# Nanobody design review: a Rhodospirillales ABM domain

The target is an ABM domain-containing protein from Rhodospirillales.

Target sequence: MNLRALFDSCKPPYDRLEPFGCPPEFRRCIVSRFAIFVTVKLKPGTAEEFEPIILENATAAMRDEPECHEFHVMKNNEDPDTYHFFEVYSAPSSLDAHRETAHYKKFVSRTGDMVTEKHIQRVTMLNH

Starting nanobody, numbered sequentially: EVQLVESGGGLVQAGGSLRLSCVASGIDIGNLRMAWYRQPPGNERDWVATIHRGSTNYADSVKGRFTVSRDNAKNTLYLQMNSLEPEDTATYYCWDDDGIIWGQGTLVTVSS

This is the structural model for those sequences.
Amino acid sequence: MNLRALFDSCKPPYDRLEPFGCPPEFRRCIVSRFAIFVTVKLKPGTAEEFEPIILENATAAMRDEPECHEFHVMKNNEDPDTYHFFEVYSAPSSLDAHRETAHYKKFVSRTGDMVTEKHIQRVTMLNH
Amino acid sequence: EVQLVESGGGLVQAGGSLRLSCVASGIDIGNLRMAWYRQPPGNERDWVATIHRGSTNYADSVKGRFTVSRDNAKNTLYLQMNSLEPEDTATYYCWDDDGIIWGQGTLVTVSS
């Protein structure tokens, strides 16, 4: 049971009640997380090699990075050469930390010739 | 269209120095996380150095010998390579970590 991030900052400074049991300013403090949605397009013929490499990076991030909360790797059903990643972090600095890891740098090294396009959307999660 | 163009490679004797340049167009690199990677002949691409917001970091094999820098007015990333060794022989690539853009690379050959 790994709910520490969900509840470590869920204690309000005052014992106030709302319709949902949580003060408005307390909700805004607790529920914000930083996330990115990544789309990559691959050179034809590289998807089979690419997929285990990104899964290895995702697995290492979830195992070794306390501030990486989710890392989902998704295959586009309309284009077999397009992949999406949804990555959830505590803050933008947590993504910076992810990018300093050996597993991230290895992912970049091994996939450097496969990716033809990349787009990153940076978002604030409003629930989680 | 975003492009990264590396230059400054060549043949150099062991112990020598080279300065690589990476000129960016279509994107302002001033606040970006930029890096150098290298690919030795017949081997995988390896990370060399990163620069982000004035902070730099280096692979252990190049610390103290290589310096990454940028000139925002010229939109150019640099790699100063000193005390070159034969194991530094590789094609060197400039990398934009957000855009996942590589240049064509510049070949550095270090002879003993």

Every structure and outcome here comes from prediction, and no binding was measured.

## 1. W95D

Binder Trp95, in CDR3, rests against target Val108. What W95D is predicted to do to binding is weaken it, so the starting design remains the template. Asp95 finds no steady partner, although binder Asp97 and Ile101 pick up contacts with target Arg99 and Thr116, respectively. A short, charged side chain is probably a poor match for the nonpolar valine.

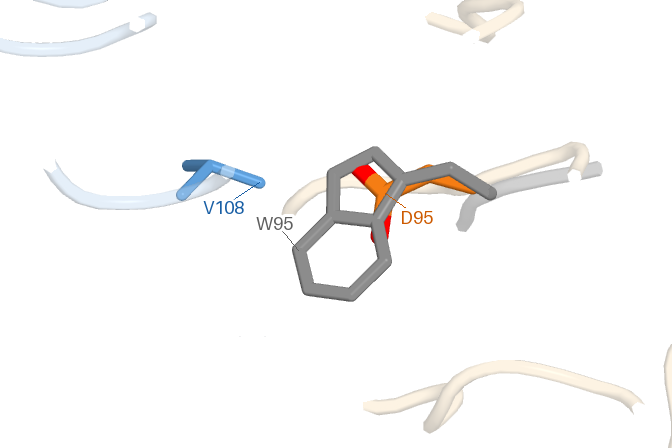
W95D near target Val108, with the old side chain gray, the new one orange and target residues blue. Dashes in these pictures mark polar contacts in a single prediction; the text counts only contacts that most of the models share.

## 2. H52K

Binder His52, in CDR2, only grazes target Asp96. I'd call H52K about neutral for predicted binding, and the template stays. Lys52 lies against Asp96 and forms a salt bridge with it. The cost of desolvating and ordering a flexible lysine may offset that attraction.

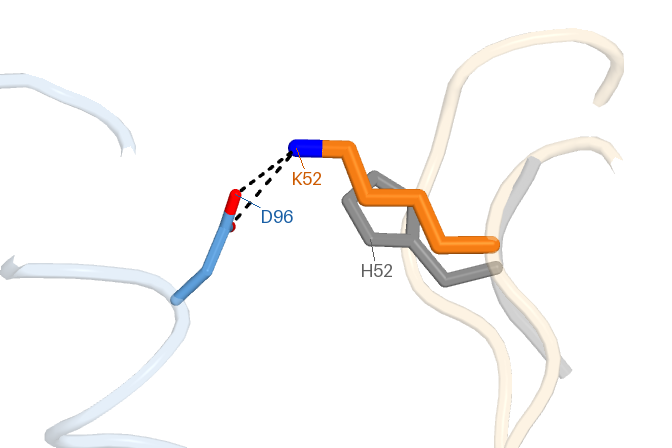
H52K beside target Asp96.

## 3. D98W

Binder Asp98, in CDR3, forms salt bridges with target Arg99 and Arg122. Incorporating D98W is expected to reduce affinity sharply, and the change is dropped. The variant cannot be placed on the target with confidence. Tryptophan is bulky and uncharged, so it presumably cannot replace a carboxylate between two arginines.

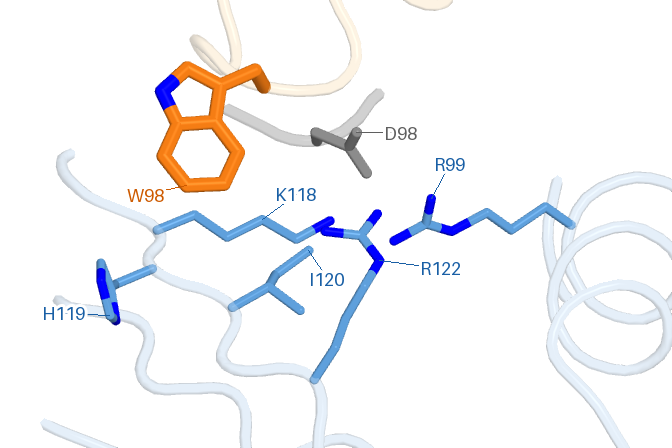
D98W with target Arg99, Lys118, Ile120 and Arg122.

## 4. R33F and W95L

Binder Arg33, in CDR1, lies against target Arg99 and Glu100 and forms a salt bridge with the latter, while binder Trp95 contacts target Val108. The double variant is predicted to bind far more tightly and becomes the template.

Phe33 keeps both neighbors without the salt bridge, Leu95 only brushes Val108, and binder Asp97 now leans on target Arg99. The ring may cover the aliphatic stems of Arg99 and Glu100 without putting a positive charge beside Arg99. Neither change is tested alone, so the credit belongs to the pair.

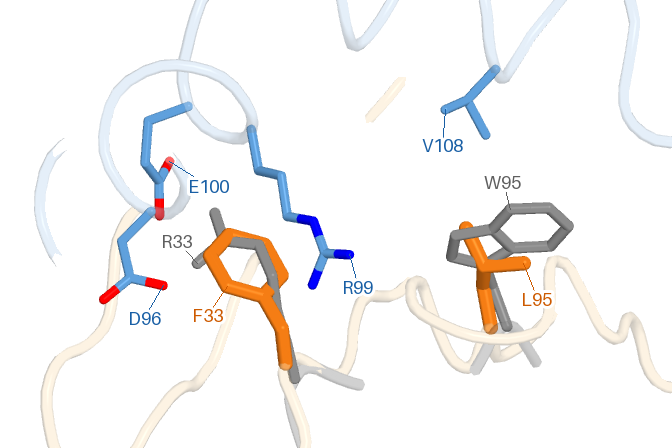
R33F and W95L with target Asp96, Arg99, Glu100 and Val108.

## 5. D98Y

In this template, binder Asp98 bridges target Arg99 and Arg122 and also touches Ile120. The modelled effect of D98Y is to weaken binding greatly, so it is set aside. Tyr98 keeps only the Ile120 contact, and binder Asp97 loses its hydrogen bond to the target at Lys118, which involves the backbone. Nonpolar contact seems a poor substitute for charge pairing here.

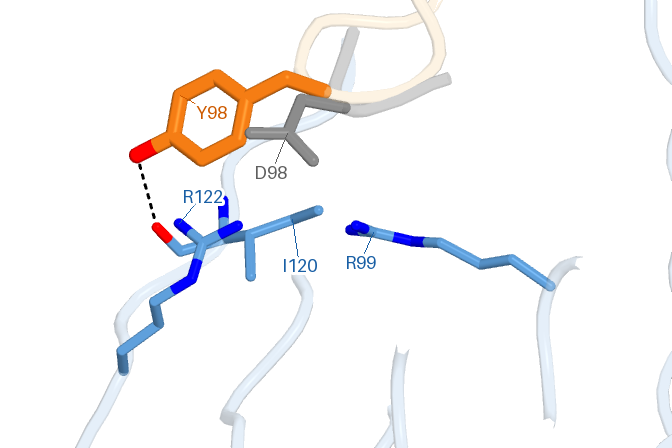
D98Y with target Arg99, Ile120 and Arg122.

## 6. N31S

Binder Asn31, in CDR1, has no steady contact with the target. I'd call N31S neutral in the prediction, and it is not carried forward. Ser31 finds no partner either, which likely explains why swapping these small polar residues matters so little.

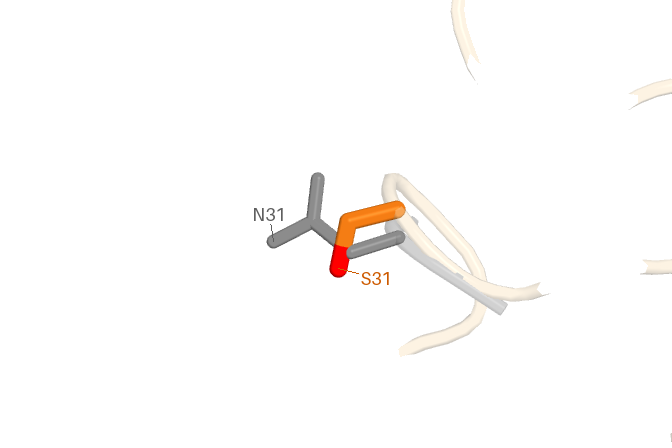
N31S, with no target residue close enough to draw.

## 7. D98W

This change returns on the Phe33/Leu95 template, where binder Asp98 contacts target Arg99, Ile120 and Arg122. Incorporating D98W is again predicted to cut affinity severely, and the template stands. No reliable binding orientation emerges, suggesting that the gains of step 4 cannot make up for losing this aspartate.

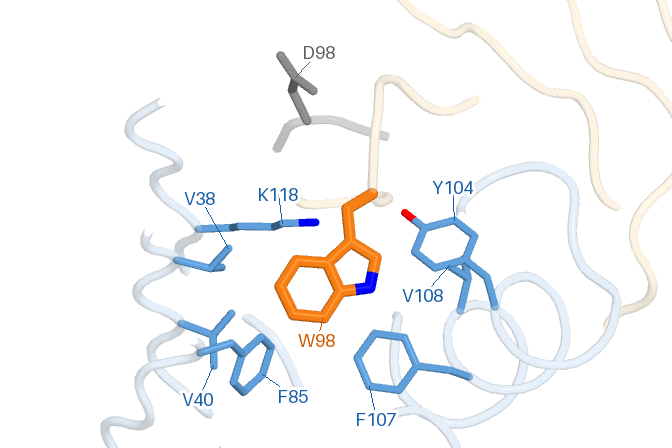
The D98W variant laid onto the earlier design's pose, with target residues including Tyr104, Phe107, Val108 and Lys118.

## 8. T50V and H52N

In the binder's CDR2, Thr50 sits against target Glu100 and His52 against target Asp96. The variant is predicted to bind less tightly than the template and is dropped. Val50 makes only glancing contact with Glu100, while Asn52 hydrogen-bonds to Asp96. Trading threonine's hydroxyl for a methyl may be unfavorable beside a carboxylate, but the two effects cannot be separated.

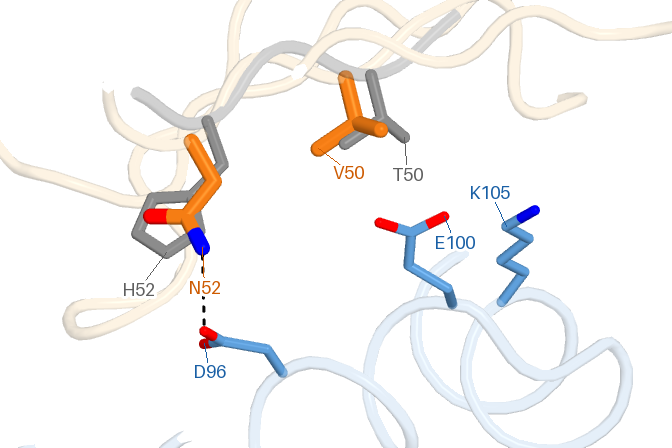
T50V and H52N with target Asp96, Glu100 and Lys105.

## 9. I100S

Binder Ile100, in CDR3, lies against target Lys118. What I100S does to computed binding is strengthen it, and the variant becomes the template. Ser100 keeps that contact, and binder Asp97 gains a salt bridge with Lys118. The smaller, polar side chain may give the lysine room to reach the aspartate.

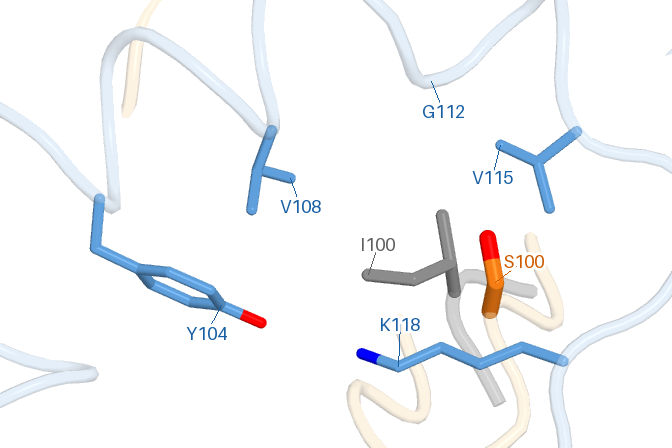
I100S with target Tyr104, Val108, Val115 and Lys118.

## 10. L95P and D98S

Binder Leu95 brushes target Val108, and binder Asp98 pairs with target Arg99 and Arg122. I'd call this combination a heavy loser for predicted binding, and it is discarded. The complex cannot be modelled with confidence. Serine removes the charge, while proline may distort the base of CDR3, and either could be responsible.

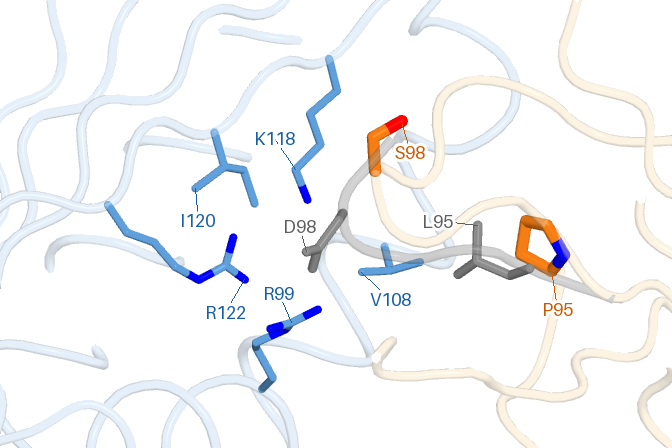
The L95P/D98S variant laid onto the earlier design's pose, with target Arg99, Val108 and Arg122.

## 11. T50K and D98Y

Binder Thr50 contacts target Glu100, and binder Asp98 holds its two arginine salt bridges. Incorporating T50K and D98Y is expected to lower affinity greatly, so neither is kept. Again there is no dependable binding orientation. D98Y is already very costly alone in step 5, so this says little about Lys50.

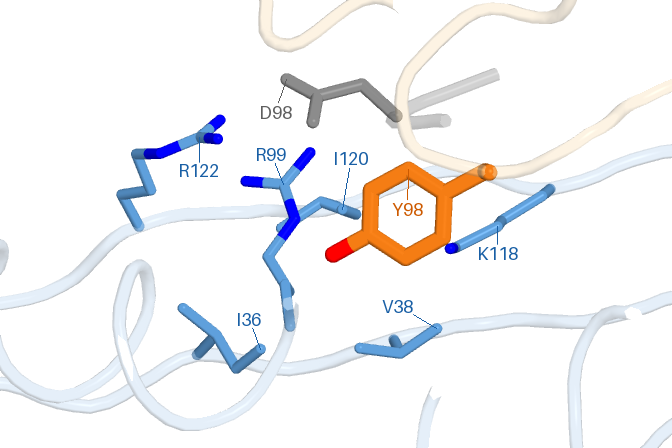
D98Y with the variant laid onto the earlier design's pose, showing target Arg99, Lys118, Ile120 and Arg122.

## 12. F33L and S100R

Binder Phe33 covers target Arg99 and Glu100, and binder Ser100 touches target Lys118. The variant is predicted to bind far less tightly than the template, which stays. The nanobody shifts on the target, and neither new residue holds a steady contact. Leucine lacks the ring's flat face, and arginine could repel Lys118, but the blame cannot be divided.

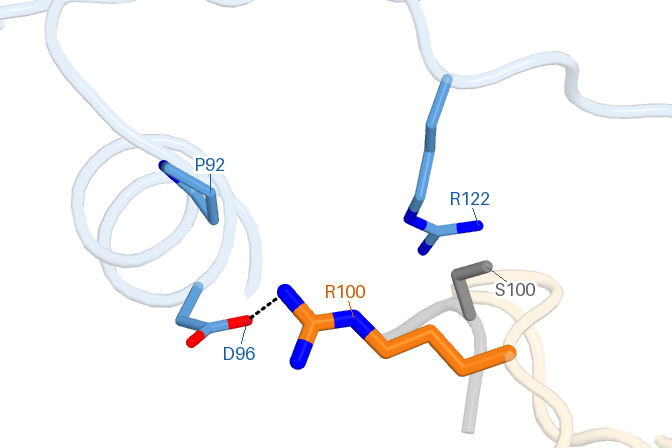
S100R with the old binder laid onto the new pose, showing target Pro92, Asp96 and Arg122.

## 13. H52K and R53G

In CDR2, binder His52 now hydrogen-bonds to target Asp96, while binder Arg53 has no steady partner. What this pair does to modelled binding is strengthen it, and both changes join the template.

Lys52 forms a salt bridge with Asp96, and Gly53 makes no lasting contact. In the framework, binder Tyr37 loses touch with target Ser109, and binder Trp102 loses its hydrogen bond to the backbone of target Gly112. H52K alone is neutral in step 2, so the salt bridge does not readily explain the gain. Glycine may let the loop adjust, or the intervening changes may matter.

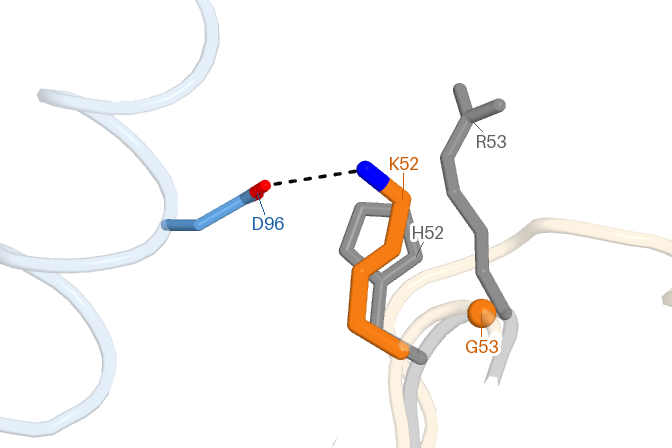
H52K and R53G near target Asp96.

## 14. F33R and N57D

Binder Phe33 spans target Asp96, Arg99 and Glu100, and binder Asn57, in CDR2, touches and hydrogen-bonds to Glu100. I'd call the pair a large loss for predicted binding, and the template is unchanged.

Arg33 forms salt bridges with target Asp96 and Glu100, and Asp57 turns to target Lys105. Other contacts reshuffle: binder Thr50 leaves target Glu100, and binder Arg45 loses its salt bridge to target Asp113. Removing the ring or placing an acid near Glu100 may unsettle the fit. Either way, new salt bridges do not guarantee a better design.

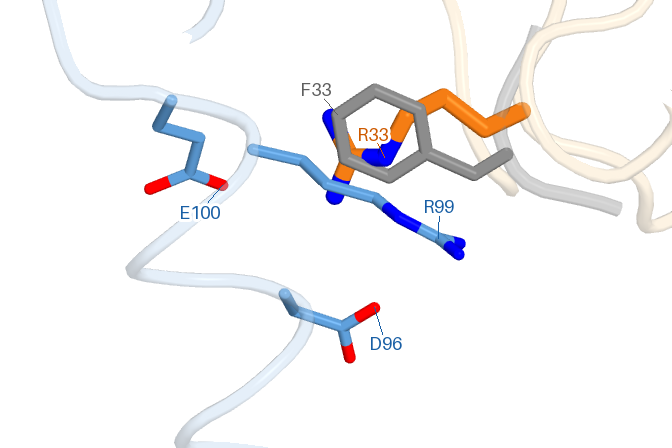
F33R with target Asp96, Arg99 and Glu100.

## 15. F33N and D97W

Binder Phe33 lies across target Asp96, Arg99 and Glu100. Binder Asp97, in CDR3, forms salt bridges with target Arg99 and Lys118 and hydrogen-bonds to Tyr104. Incorporating F33N and D97W is predicted to reduce affinity steeply, and both are dropped.

The nanobody docks differently, with Asn33 just reaching target Val108 and Trp97 against target Val108, Gly112, Val115 and Lys118. Both residues leave Arg99, which probably costs the binder its hold on that region.

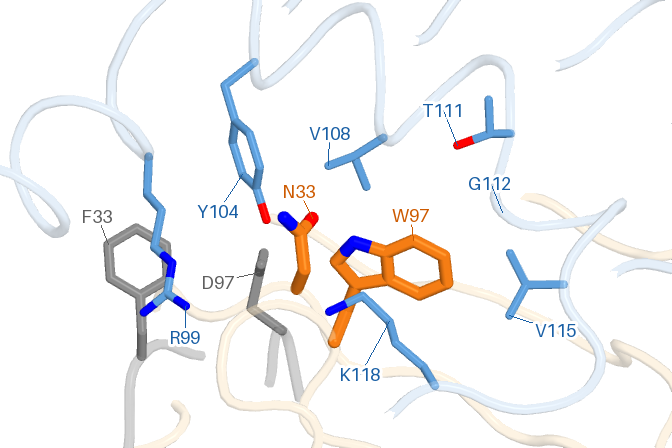
F33N and D97W with target Arg99, Tyr104, Val108, Val115 and Lys118.

## 16. G99D

Binder Gly99, in CDR3, skims target Lys118. The G99D variant is expected to bind about as well as the template, which is retained. Asp99 also only skims the lysine and forms no salt bridge, so the added charge seems to go unused. Binder Asp97 and Asp98 lose some packing, and binder Lys52 comes near the like-charged target Arg99, with little net effect.

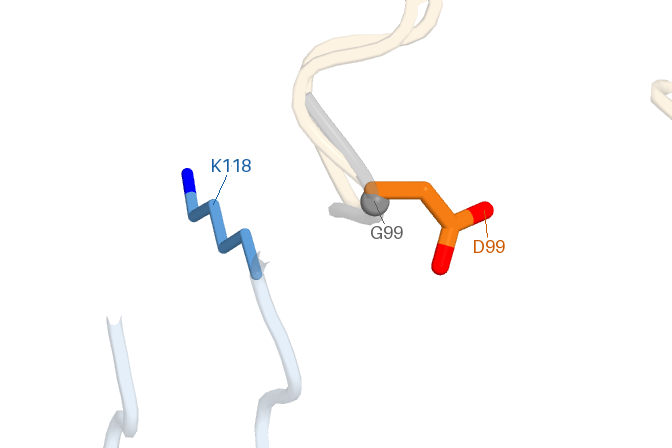
G99D beside target Lys118.

## 17. L95V and D98S

Binder Leu95 lightly touches target Val108, and binder Asp98 contacts target Arg99, Ile120 and Arg122. The predicted effect of this pair is to weaken binding greatly, so it is not kept.

Val95 has no steady contact, and Ser98 moves to target Lys118, making a backbone hydrogen bond. Binder Asp97 picks up a salt bridge with target Arg122 but lets go of Tyr104. One aspartate apparently cannot do the work of two, though L95V may contribute.

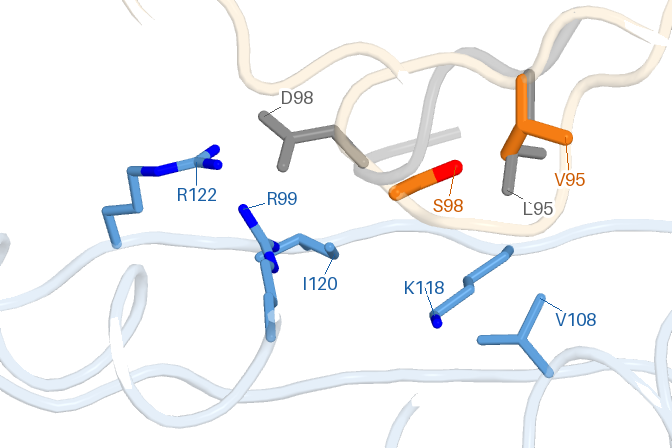
L95V and D98S with target Arg99, Val108, Lys118 and Arg122.

## 18. D97W

Binder Asp97 links target Arg99, Tyr104 and Lys118. I'd call D97W a major loser for predicted binding, and the template stays. The nanobody again docks differently, with Trp97 against target Val108, Gly112, Val115 and Lys118. A backbone hydrogen bond with Lys118 survives, but the salt bridges and the bond to Tyr104 do not. Hydrophobic contact seems unable to replace that polar network, and this change could by itself account for step 15.

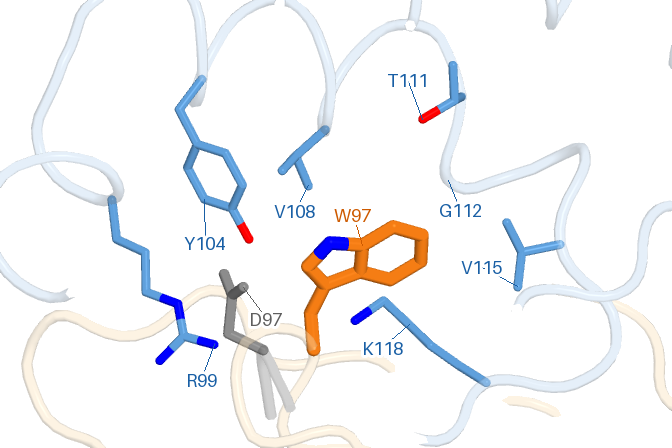
D97W with target Arg99, Tyr104, Val108, Val115 and Lys118.

## The best design

The template from step 13 is the best overall, carrying R33F, H52K, R53G, W95L and I100S. Its interface is modelled with confidence, and it is predicted to bind far better than the starting nanobody.

Final sequence: EVQLVESGGGLVQAGGSLRLSCVASGIDIGNLFMAWYRQPPGNERDWVATIKGGSTNYADSVKGRFTVSRDNAKNTLYLQMNSLEPEDTATYYCLDDDGSIWGQGTLVTVSS

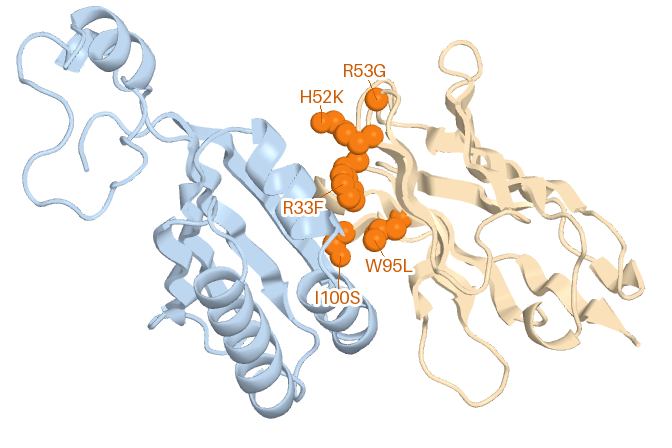
The final complex, with the target pale blue, the binder pale orange and side chains that differ from the start as orange spheres.

## What this target wants

Above all, the predictions favor aspartates at binder positions 97 and 98, facing target Arg99, Lys118 and Arg122, with Asp97 also bonding to target Tyr104. Small, polar binder Ser100 suits the space beside Lys118.

Along the target's Asp96, Arg99 and Glu100, they favor binder Phe33, flanked by Thr50, Asn57 and Lys52 with Gly53, though that evidence rests largely on paired changes. Nonpolar binder Leu95 is accommodated near target Val108. The binder's framework residues Tyr37, Arg45, Trp47 and Trp102 contact the target helix from Lys105 to Asp113, but their preferences are untested.

The predictions argue against aromatic residues at binder positions 97 and 98, against aspartate at 95, and more tentatively against giving up Phe33. They also discourage choosing a change only because it adds a salt bridge.